A nanobody against a Cyclobacteriaceae glycosyltransferase

The starting design was a nanobody of 121 residues, modelled with all three of its binding loops against a TIGR04282 family arsenosugar biosynthesis glycosyltransferase from a Cyclobacteriaceae bacterium. Every structure and every change in binding described here was computed, and none was measured.

Target sequence: MRNTLIVFARKPQRGKVKTRLANTIGIEKAFSTYKQLLNNTLEIAKKAQAQLKVYWSESTNYTDGVIQKGNDLGERMYNAFVSELNGESKVCLLGSDVPYITVEIIDKSFEHLGTNDIVFGPSKDGGYYLVALKTNPPSELFLNKKWSHDKVLEEALEVCKRNNLKVHLMQTLLDIDTKEDYEEWTRS

Starting design: QVQLVETGGGSVQAGDSLTLSCAASERLSNILDLGWYRQVPGKEREPVAALAVRYDFTNYADSVEGRFTISRDNAKNTMYLRMSSLKPEDTAVYYCAALPLVTRVKLGFYWGQGTQVTVSS

Structure prediction before any mutation:
Amino acid sequence: MRNTLIVFARKPQRGKVKTRLANTIGIEKAFSTYKQLLNNTLEIAKKAQAQLKVYWSESTNYTDGVIQKGNDLGERMYNAFVSELNGESKVCLLGSDVPYITVEIIDKSFEHLGTNDIVFGPSKDGGYYLVALKTNPPSELFLNKKWSHDKVLEEALEVCKRNNLKVHLMQTLLDIDTKEDYEEWTRS
Amino acid sequence: QVQLVETGGGSVQAGDSLTLSCAASERLSNILDLGWYRQVPGKEREPVAALAVRYDFTNYADSVEGRFTISRDNAKNTMYLRMSSLKPEDTAVYYCAALPLVTRVKLGFYWGQGTQVTVSS
Repeated sequence: MRNTLIVFARKPQRGKVKTRLANTIGIEKAFSTYKQLLNNTLEIAKKAQAQLKVYWSESTNYTDGVIQKGNDLGERMYNAFVSELNGESKVCLLGSDVPYITVEIIDKSFEHLGTNDIVFGPSKDGGYYLVALKTNPPSELFLNKKWSHDKVLEEALEVCKRNNLKVHLMQTLLDIDTKEDYEEWTRS
Repeated sequence: QVQLVETGGGSVQAGDSLTLSCAASERLSNILDLGWYRQVPGKEREPVAALAVRYDFTNYADSVEGRFTISRDNAKNTMYLRMSSLKPEDTAVYYCAALPLVTRVKLGFYWGQGTQVTVSS
């Protein structure tokens, strides 16, 4: 099986990225922070043992990436997986602002698909920064879901249980949502 | 800052069982991830067992699945690794690790000092 790594990215736009962080450090610093996070994630992703495909939320003038298709995050992820899974591939989808992502985490996620049906990387906030599959997911995993809440991964695990999917969880990674998180990240 | 202390290491024969303990300096409900790692001299530290506390979800390395069990006792702030059917290949220094819920000082896992497990043929 070939390894395909999808990075979901938003076009960097003032006031449209890291809006929670912007409430504490201002729009300009939040925008700059998002750009730094995106660049860091892409540099790490390029080093993974996978074909990298960047999926943009809208058209950009910087890349030869793919445009996300769907009306919400769930539809966009579902469509991306269906497009890249072809019975001969493992597909890992990664967010664009994963401050502590490593090459090892990405490569290990593909390895865990050898004995598991699905891999998640949990975020501290109750979501996930990574999801990896080797077969088309049940639609219930992504479609008709709410995404901006602290039970996203909990609900995903319930779907996996109902569908008899064997799950592996990667280590939890921290988010940057507050001024304190930003300051710790820049100091490290 | 979480402090972790491993106990229970020692020398045993192949086929024996051994239980490692890891006492934490704070409540386990304040920890995101708990785990056991092991290291053979000259090799990288490798994961053995992990517990995502929020989800009560355990993972094991393929080499130990079915033989090792991670567990915890919240009242004692202690995590355990019950190791059964031990093999010489399980010989290593075993470390407990924790990722705290609140990261005020250092990001990443906090580690114990390790305990030696030696399994003779």

Residues are numbered sequentially along each chain, not by an antibody scheme. In the binder's CDR1, Asp33 hydrogen-bonded to target Thr172. In CDR2, Arg54 bonded to the backbone of target Asp150, Tyr55 lay against a helix, and Phe57 and Asn59 met the target strand running from Val167 to Leu169. CDR3 laid Leu99, Leu101, Leu107 and Phe109 mostly against target loops. This design served as the first lead.

The first mutant changed alanine 52 to phenylalanine and valine 105 to isoleucine, and was expected to strengthen the complex. In CDR2, Ala52 had only grazed target Leu169, whereas the phenyl ring reached both that residue and target Pro122. In CDR3, Ile105 brushed target Leu174 and Glu184, where valine had made no lasting contact. The added nonpolar contact may have outweighed the loss of bonds from binder Asp33 and Arg54 to the target backbone. Both edits were kept.

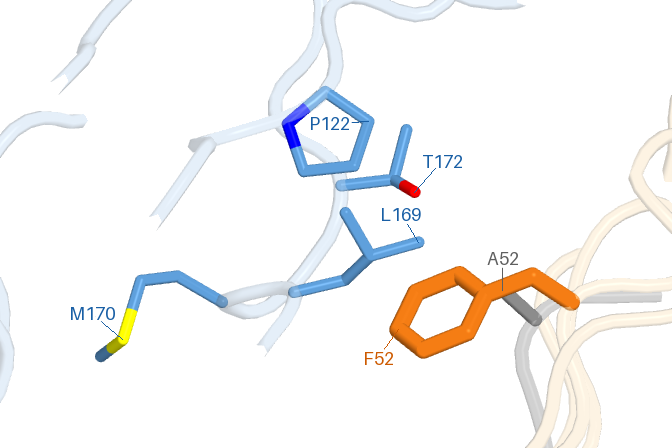
Alanine 52 to phenylalanine, with the old side chain in gray, the new one in orange, and target Pro122, Leu169, Met170 and Thr172 in blue. Only one of the repeated predictions is pictured each time, with dashes for its possible hydrogen bonds; some don't hold up in repeat predictions, and the text doesn't count them.

Following the edits of phenylalanine 57 to histidine and proline 100 to alanine, the target was predicted to be bound better than by the current lead. Histidine preserved the packing against target Val167 and Leu169, and its polar ring added a hydrogen bond to the Val167 backbone. Ala100 in CDR3 gave up proline's faint contact with target Lys124. Binder Asp33 and Arg54 recovered their lost bonds, while Leu101 exchanged a backbone hydrogen bond to target Lys124 for packing. The credit could not be divided, and both edits were carried forward.

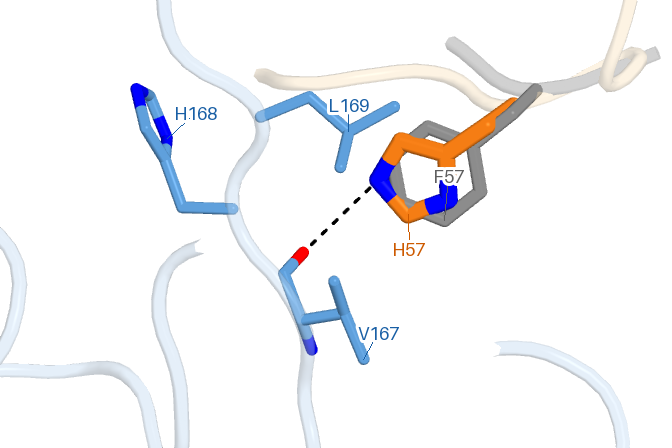
Phenylalanine 57 to histidine, beside target Val167, His168 and Leu169.

Next to the current lead, the mutant changing histidine 57 to methionine and isoleucine 105 to leucine was predicted to bind far worse. Methionine still covered the strand and also reached target Leu157, but it lacked the hydrogen bond. Ile105 had by then settled against target Glu180 and Glu184, and leucine retained only Glu180. Either loss could have mattered, as could contacts shed by binder Phe52 and Leu99.

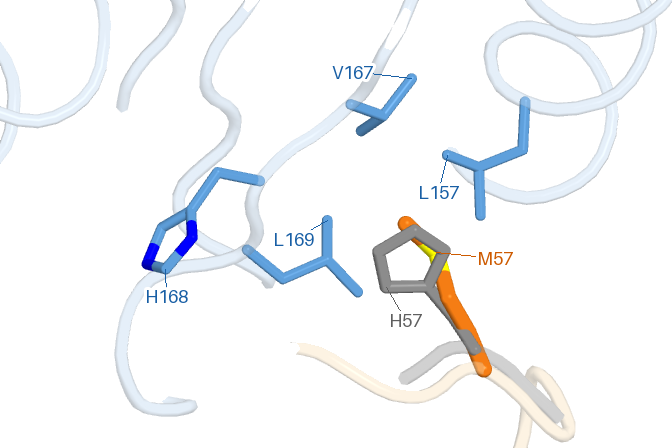
Histidine 57 to methionine, with target Leu157, Val167, His168 and Leu169.

Introduced into the current lead, aspartate 33 to tyrosine produced a loss in predicted binding. The short carboxylate had hydrogen-bonded to both the backbone and the side chain of target Thr172. Tyrosine found no stable partner, and binder Leu99 also came away from that threonine. The site appeared to suit a compact hydrogen-bond acceptor.

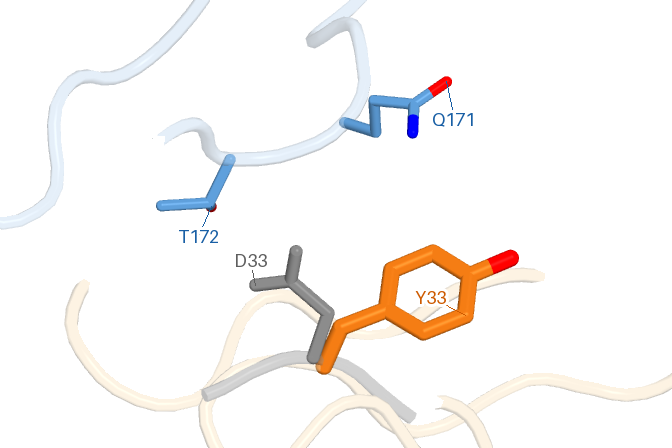
Aspartate 33 to tyrosine, near target Gln171 and Thr172.

For returning phenylalanine 52 to alanine and histidine 57 to phenylalanine, the prediction, in short, was worse binding. Phe52 had rested on target Pro122, Leu169 and Met170, while alanine scarcely reached Leu169. Phe57 packed as histidine had but could not bond to the target backbone. Since Ala100 and Ile105 remained in the binder, the result suggested that at least one of the two earlier CDR2 edits mattered, and both stayed in the lead.

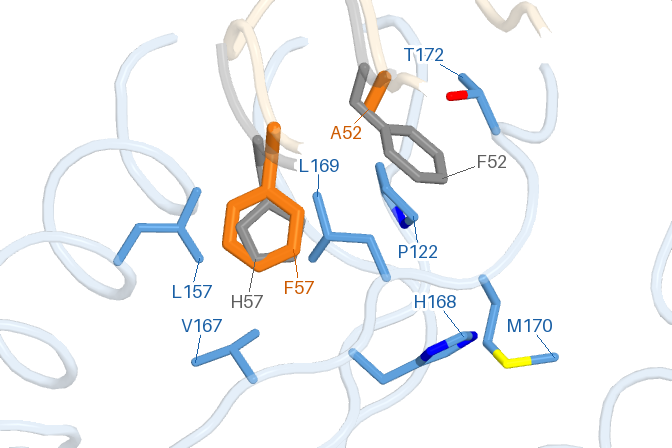
Phenylalanine 52 to alanine and histidine 57 to phenylalanine, with target residues including Pro122, Val167, Leu169 and Met170.

In the model, tyrosine 55 to leucine with leucine 107 to valine appeared to leave the nanobody far worse at binding. Tyr55 had spanned Leu153, Glu154 and Leu157 on the target helix. Leucine lost Glu154 and picked up target Pro122, and the neighbouring binder Arg54 lost its bond to target Asp150. Val107 still touched target Leu174. Both replacements were smaller, so a looser fit at either site was plausible.

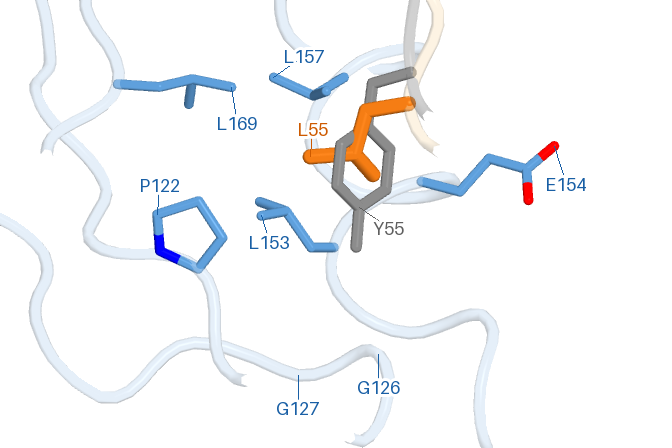
Tyrosine 55 to leucine, with target residues including Pro122, Leu153, Glu154 and Leu157.

Leucine 99 to methionine was expected to leave the strength of the complex about unchanged. Methionine, flexible and similar in volume, lay against target Thr172 as leucine had. Binder Phe52 slipped off target Pro122 at no evident cost. The lead retained its leucine.

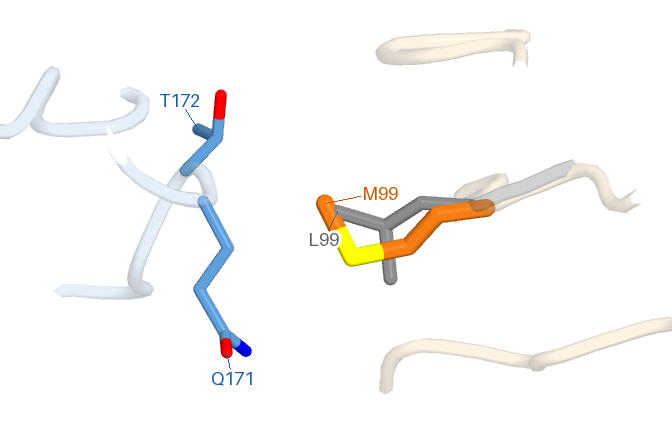
Leucine 99 to methionine, beside target Gln171 and Thr172.

After the edit of arginine 54 to leucine, the target was predicted to be held less well than by the current lead. Arginine had hydrogen-bonded to the backbone of target Lys124 and Asp150. Leucine, shorter and without side-chain donors, made no persistent contact, so the missing bonds were the likely cause.

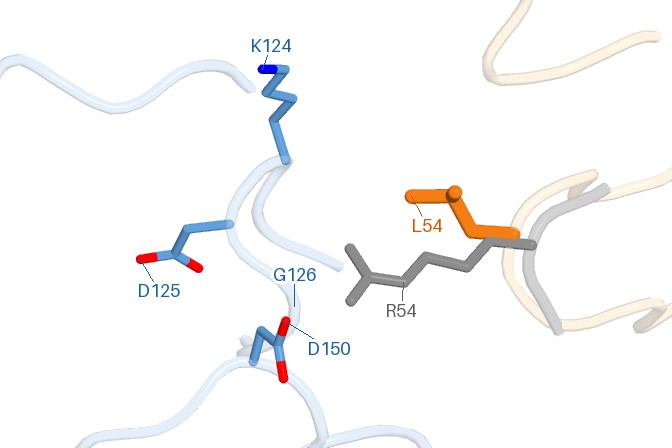
Arginine 54 to leucine, with target Lys124, Asp125, Gly126 and Asp150.

Compared with the current lead, the mutant changing phenylalanine 52 to leucine and histidine 57 to valine bound far worse in the prediction. It removed both rings that had met target Leu169, including the one that bonded to the strand backbone. The mutant could not be placed reliably on the target, so there were no new contacts to interpret.

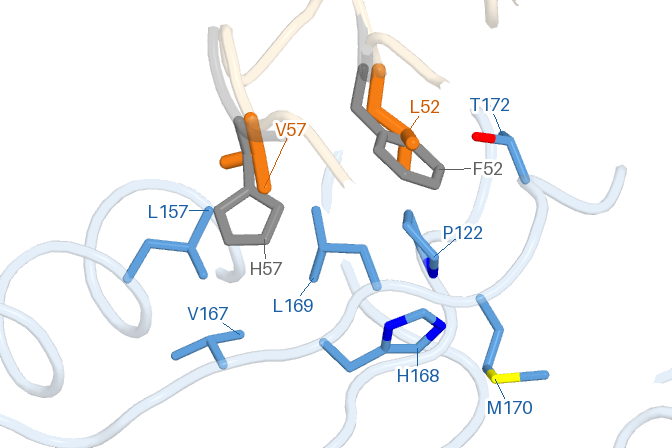
Phenylalanine 52 to leucine and histidine 57 to valine, with target residues including Pro122, Val167, Leu169 and Met170.

Brought into the current lead together, aspartate 33 to asparagine and tyrosine 55 to tryptophan lowered predicted binding. Asparagine kept the bond to the side chain of target Thr172 but lost the one to its backbone, perhaps because an amide replaces one accepting oxygen with a donor. Tryptophan kept the helix contacts and added target Pro122. The lost bond offered the simpler explanation, though a cost from the bulkier ring could not be excluded.

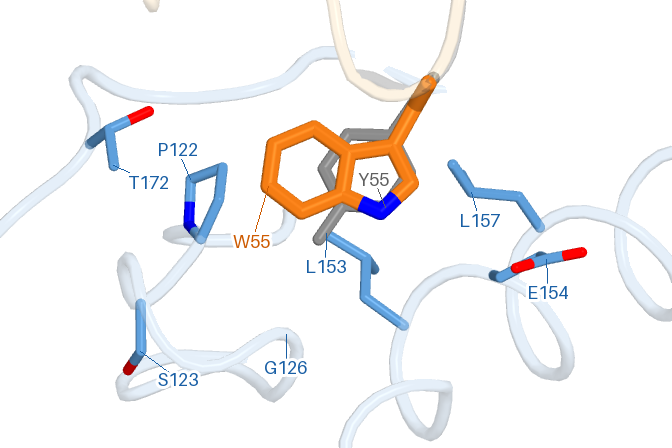
Tyrosine 55 to tryptophan, with target residues including Pro122, Leu153, Glu154 and Leu157.

For asparagine 59 to glycine with leucine 107 to phenylalanine, the computed verdict was much weaker binding. Asn59 had leaned on target His168 and bonded to the backbone of target Leu169, and glycine did neither. Phe107 kept target Leu174 and added Lys124. Elsewhere, binder Asp33 lost its bond to the target backbone and framework Asp62 left target Thr115. The wider reach of the ring apparently did not make up for these losses.

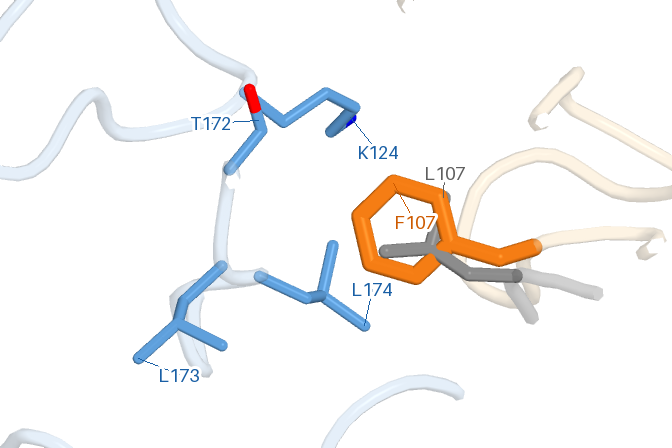
Leucine 107 to phenylalanine, with target Lys124, Thr172, Leu173 and Leu174.

As modelled, arginine 54 to valine with lysine 106 to asparagine appeared to make a far poorer binder. Valine, like leucine before it, forfeited the bonds to target Lys124 and Asp150. In CDR3, Asn106 packed against and hydrogen-bonded to target Glu184, which lysine had only skimmed. Losing arginine probably contributed, but the contacts did not explain why this drop was the larger one.

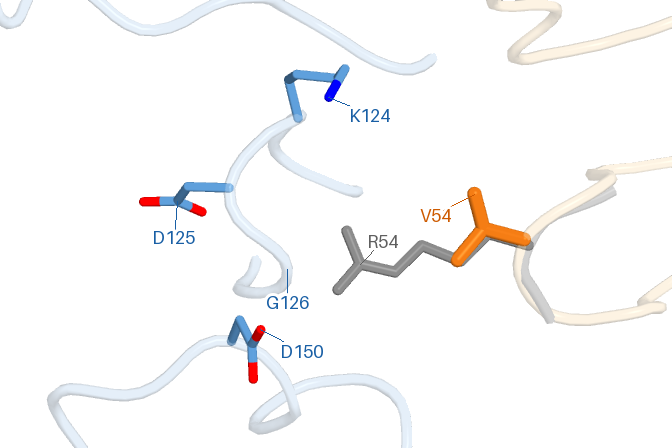
Arginine 54 to valine, with target Lys124, Asp125, Gly126 and Asp150.

Leucine 99 to phenylalanine was expected to weaken the complex. The ring still met target Thr172, which binder Leu32 now touched too. Binder Phe52 left target Pro122, but it had also done so with methionine at position 99. The contacts therefore gave no clear reason, although a broad, rigid ring may have fitted less easily than either flexible chain.

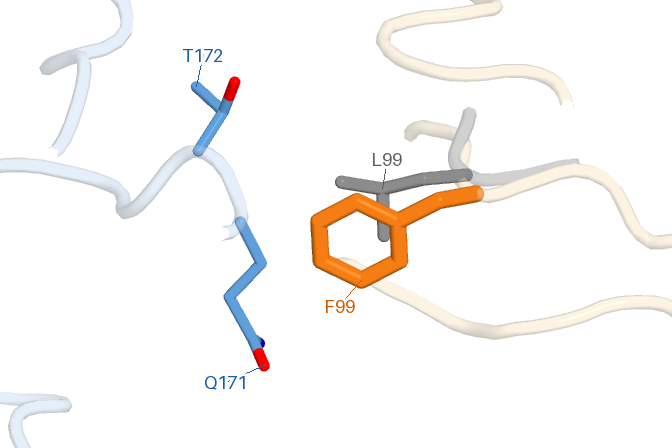
Leucine 99 to phenylalanine, beside target Gln171 and Thr172.

Following the edit of valine 53 to proline, the target was predicted to be bound better than by the current lead. Neither residue made steady contact with it. Binder Leu32 gained target Thr172, while Phe52 lost target Pro122 and Ile105 lost target Glu180, shifts that did not obviously amount to a gain. Proline restricts the backbone and may have steadied CDR2 between Phe52 and Arg54. The edit was kept.

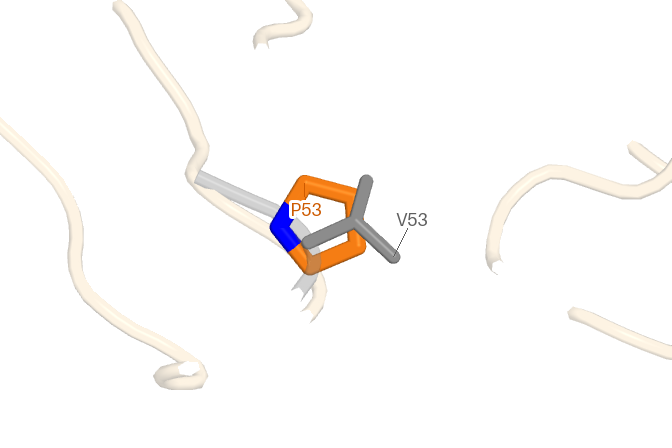
Valine 53 to proline, with no target residue near enough to be drawn.

Next to the current lead, the mutant changing phenylalanine 52 to glutamate and leucine 101 to valine was computed to bind far worse. Phe52 had covered target Leu169 and Met170, and Leu101 had lain against target Lys124 and Leu174. No dependable arrangement of the complex emerged. Burying a charge against nonpolar side chains would probably be costly, but that effect could not be separated from the shortening at position 101.

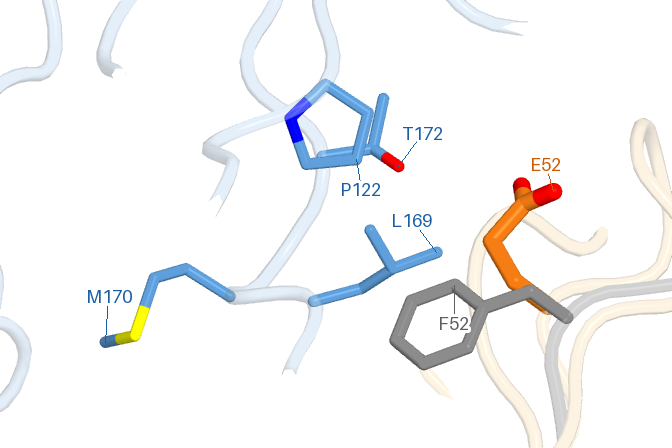
Phenylalanine 52 to glutamate, with target Pro122, Leu169, Met170 and Thr172.

The best design overall thus differed from the start in carrying Phe52, Pro53, His57, Ala100 and Ile105. It was predicted to bind far better than the starting design, through a confidently modelled interface.

Final design: QVQLVETGGGSVQAGDSLTLSCAASERLSNILDLGWYRQVPGKEREPVAALFPRYDHTNYADSVEGRFTISRDNAKNTMYLRMSSLKPEDTAVYYCAALALVTRIKLGFYWGQGTQVTVSS

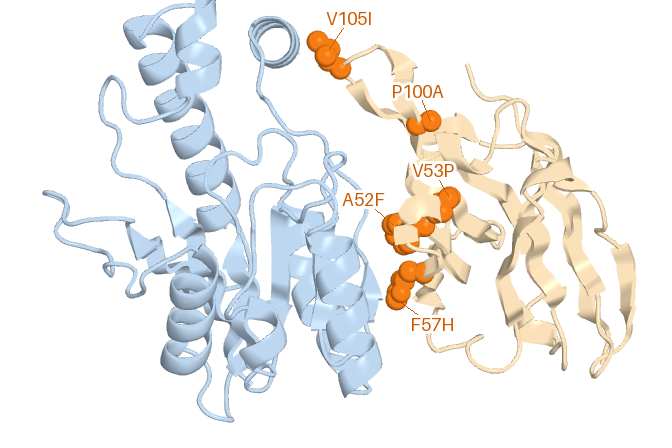
The whole final complex, with the target in pale blue, the binder in pale orange, and side chains that differ from the start as orange spheres.

Against this target, the predictions favored a CDR2 that combined ring packing with hydrogen bonds to the target backbone. That meant phenylalanine at binder position 52 over target Leu169 and Met170, histidine at 57 and asparagine at 59 along the strand, and tyrosine at 55 on the helix, although these preferences came from paired edits. Single edits gave firmer support to aspartate at 33 as an acceptor for target Thr172, arginine at 54 as a long donor to the target loops, and proline at 53, just off the interface.

In CDR3, the favored design placed leucines at 99, 101 and 107 against the target loop from Thr172 to Leu174, with methionine tolerated at 99, and set Ile105 against the adjoining helix. Salt bridges from binder Arg104 to target Asp181 and from framework Glu65 to target Lys166 were present but untested. The predictions argued against replacing the hydrogen-bonding side chains with nonpolar ones, putting an aromatic ring at 33 or 99, and combinations that made position 52 smaller or charged.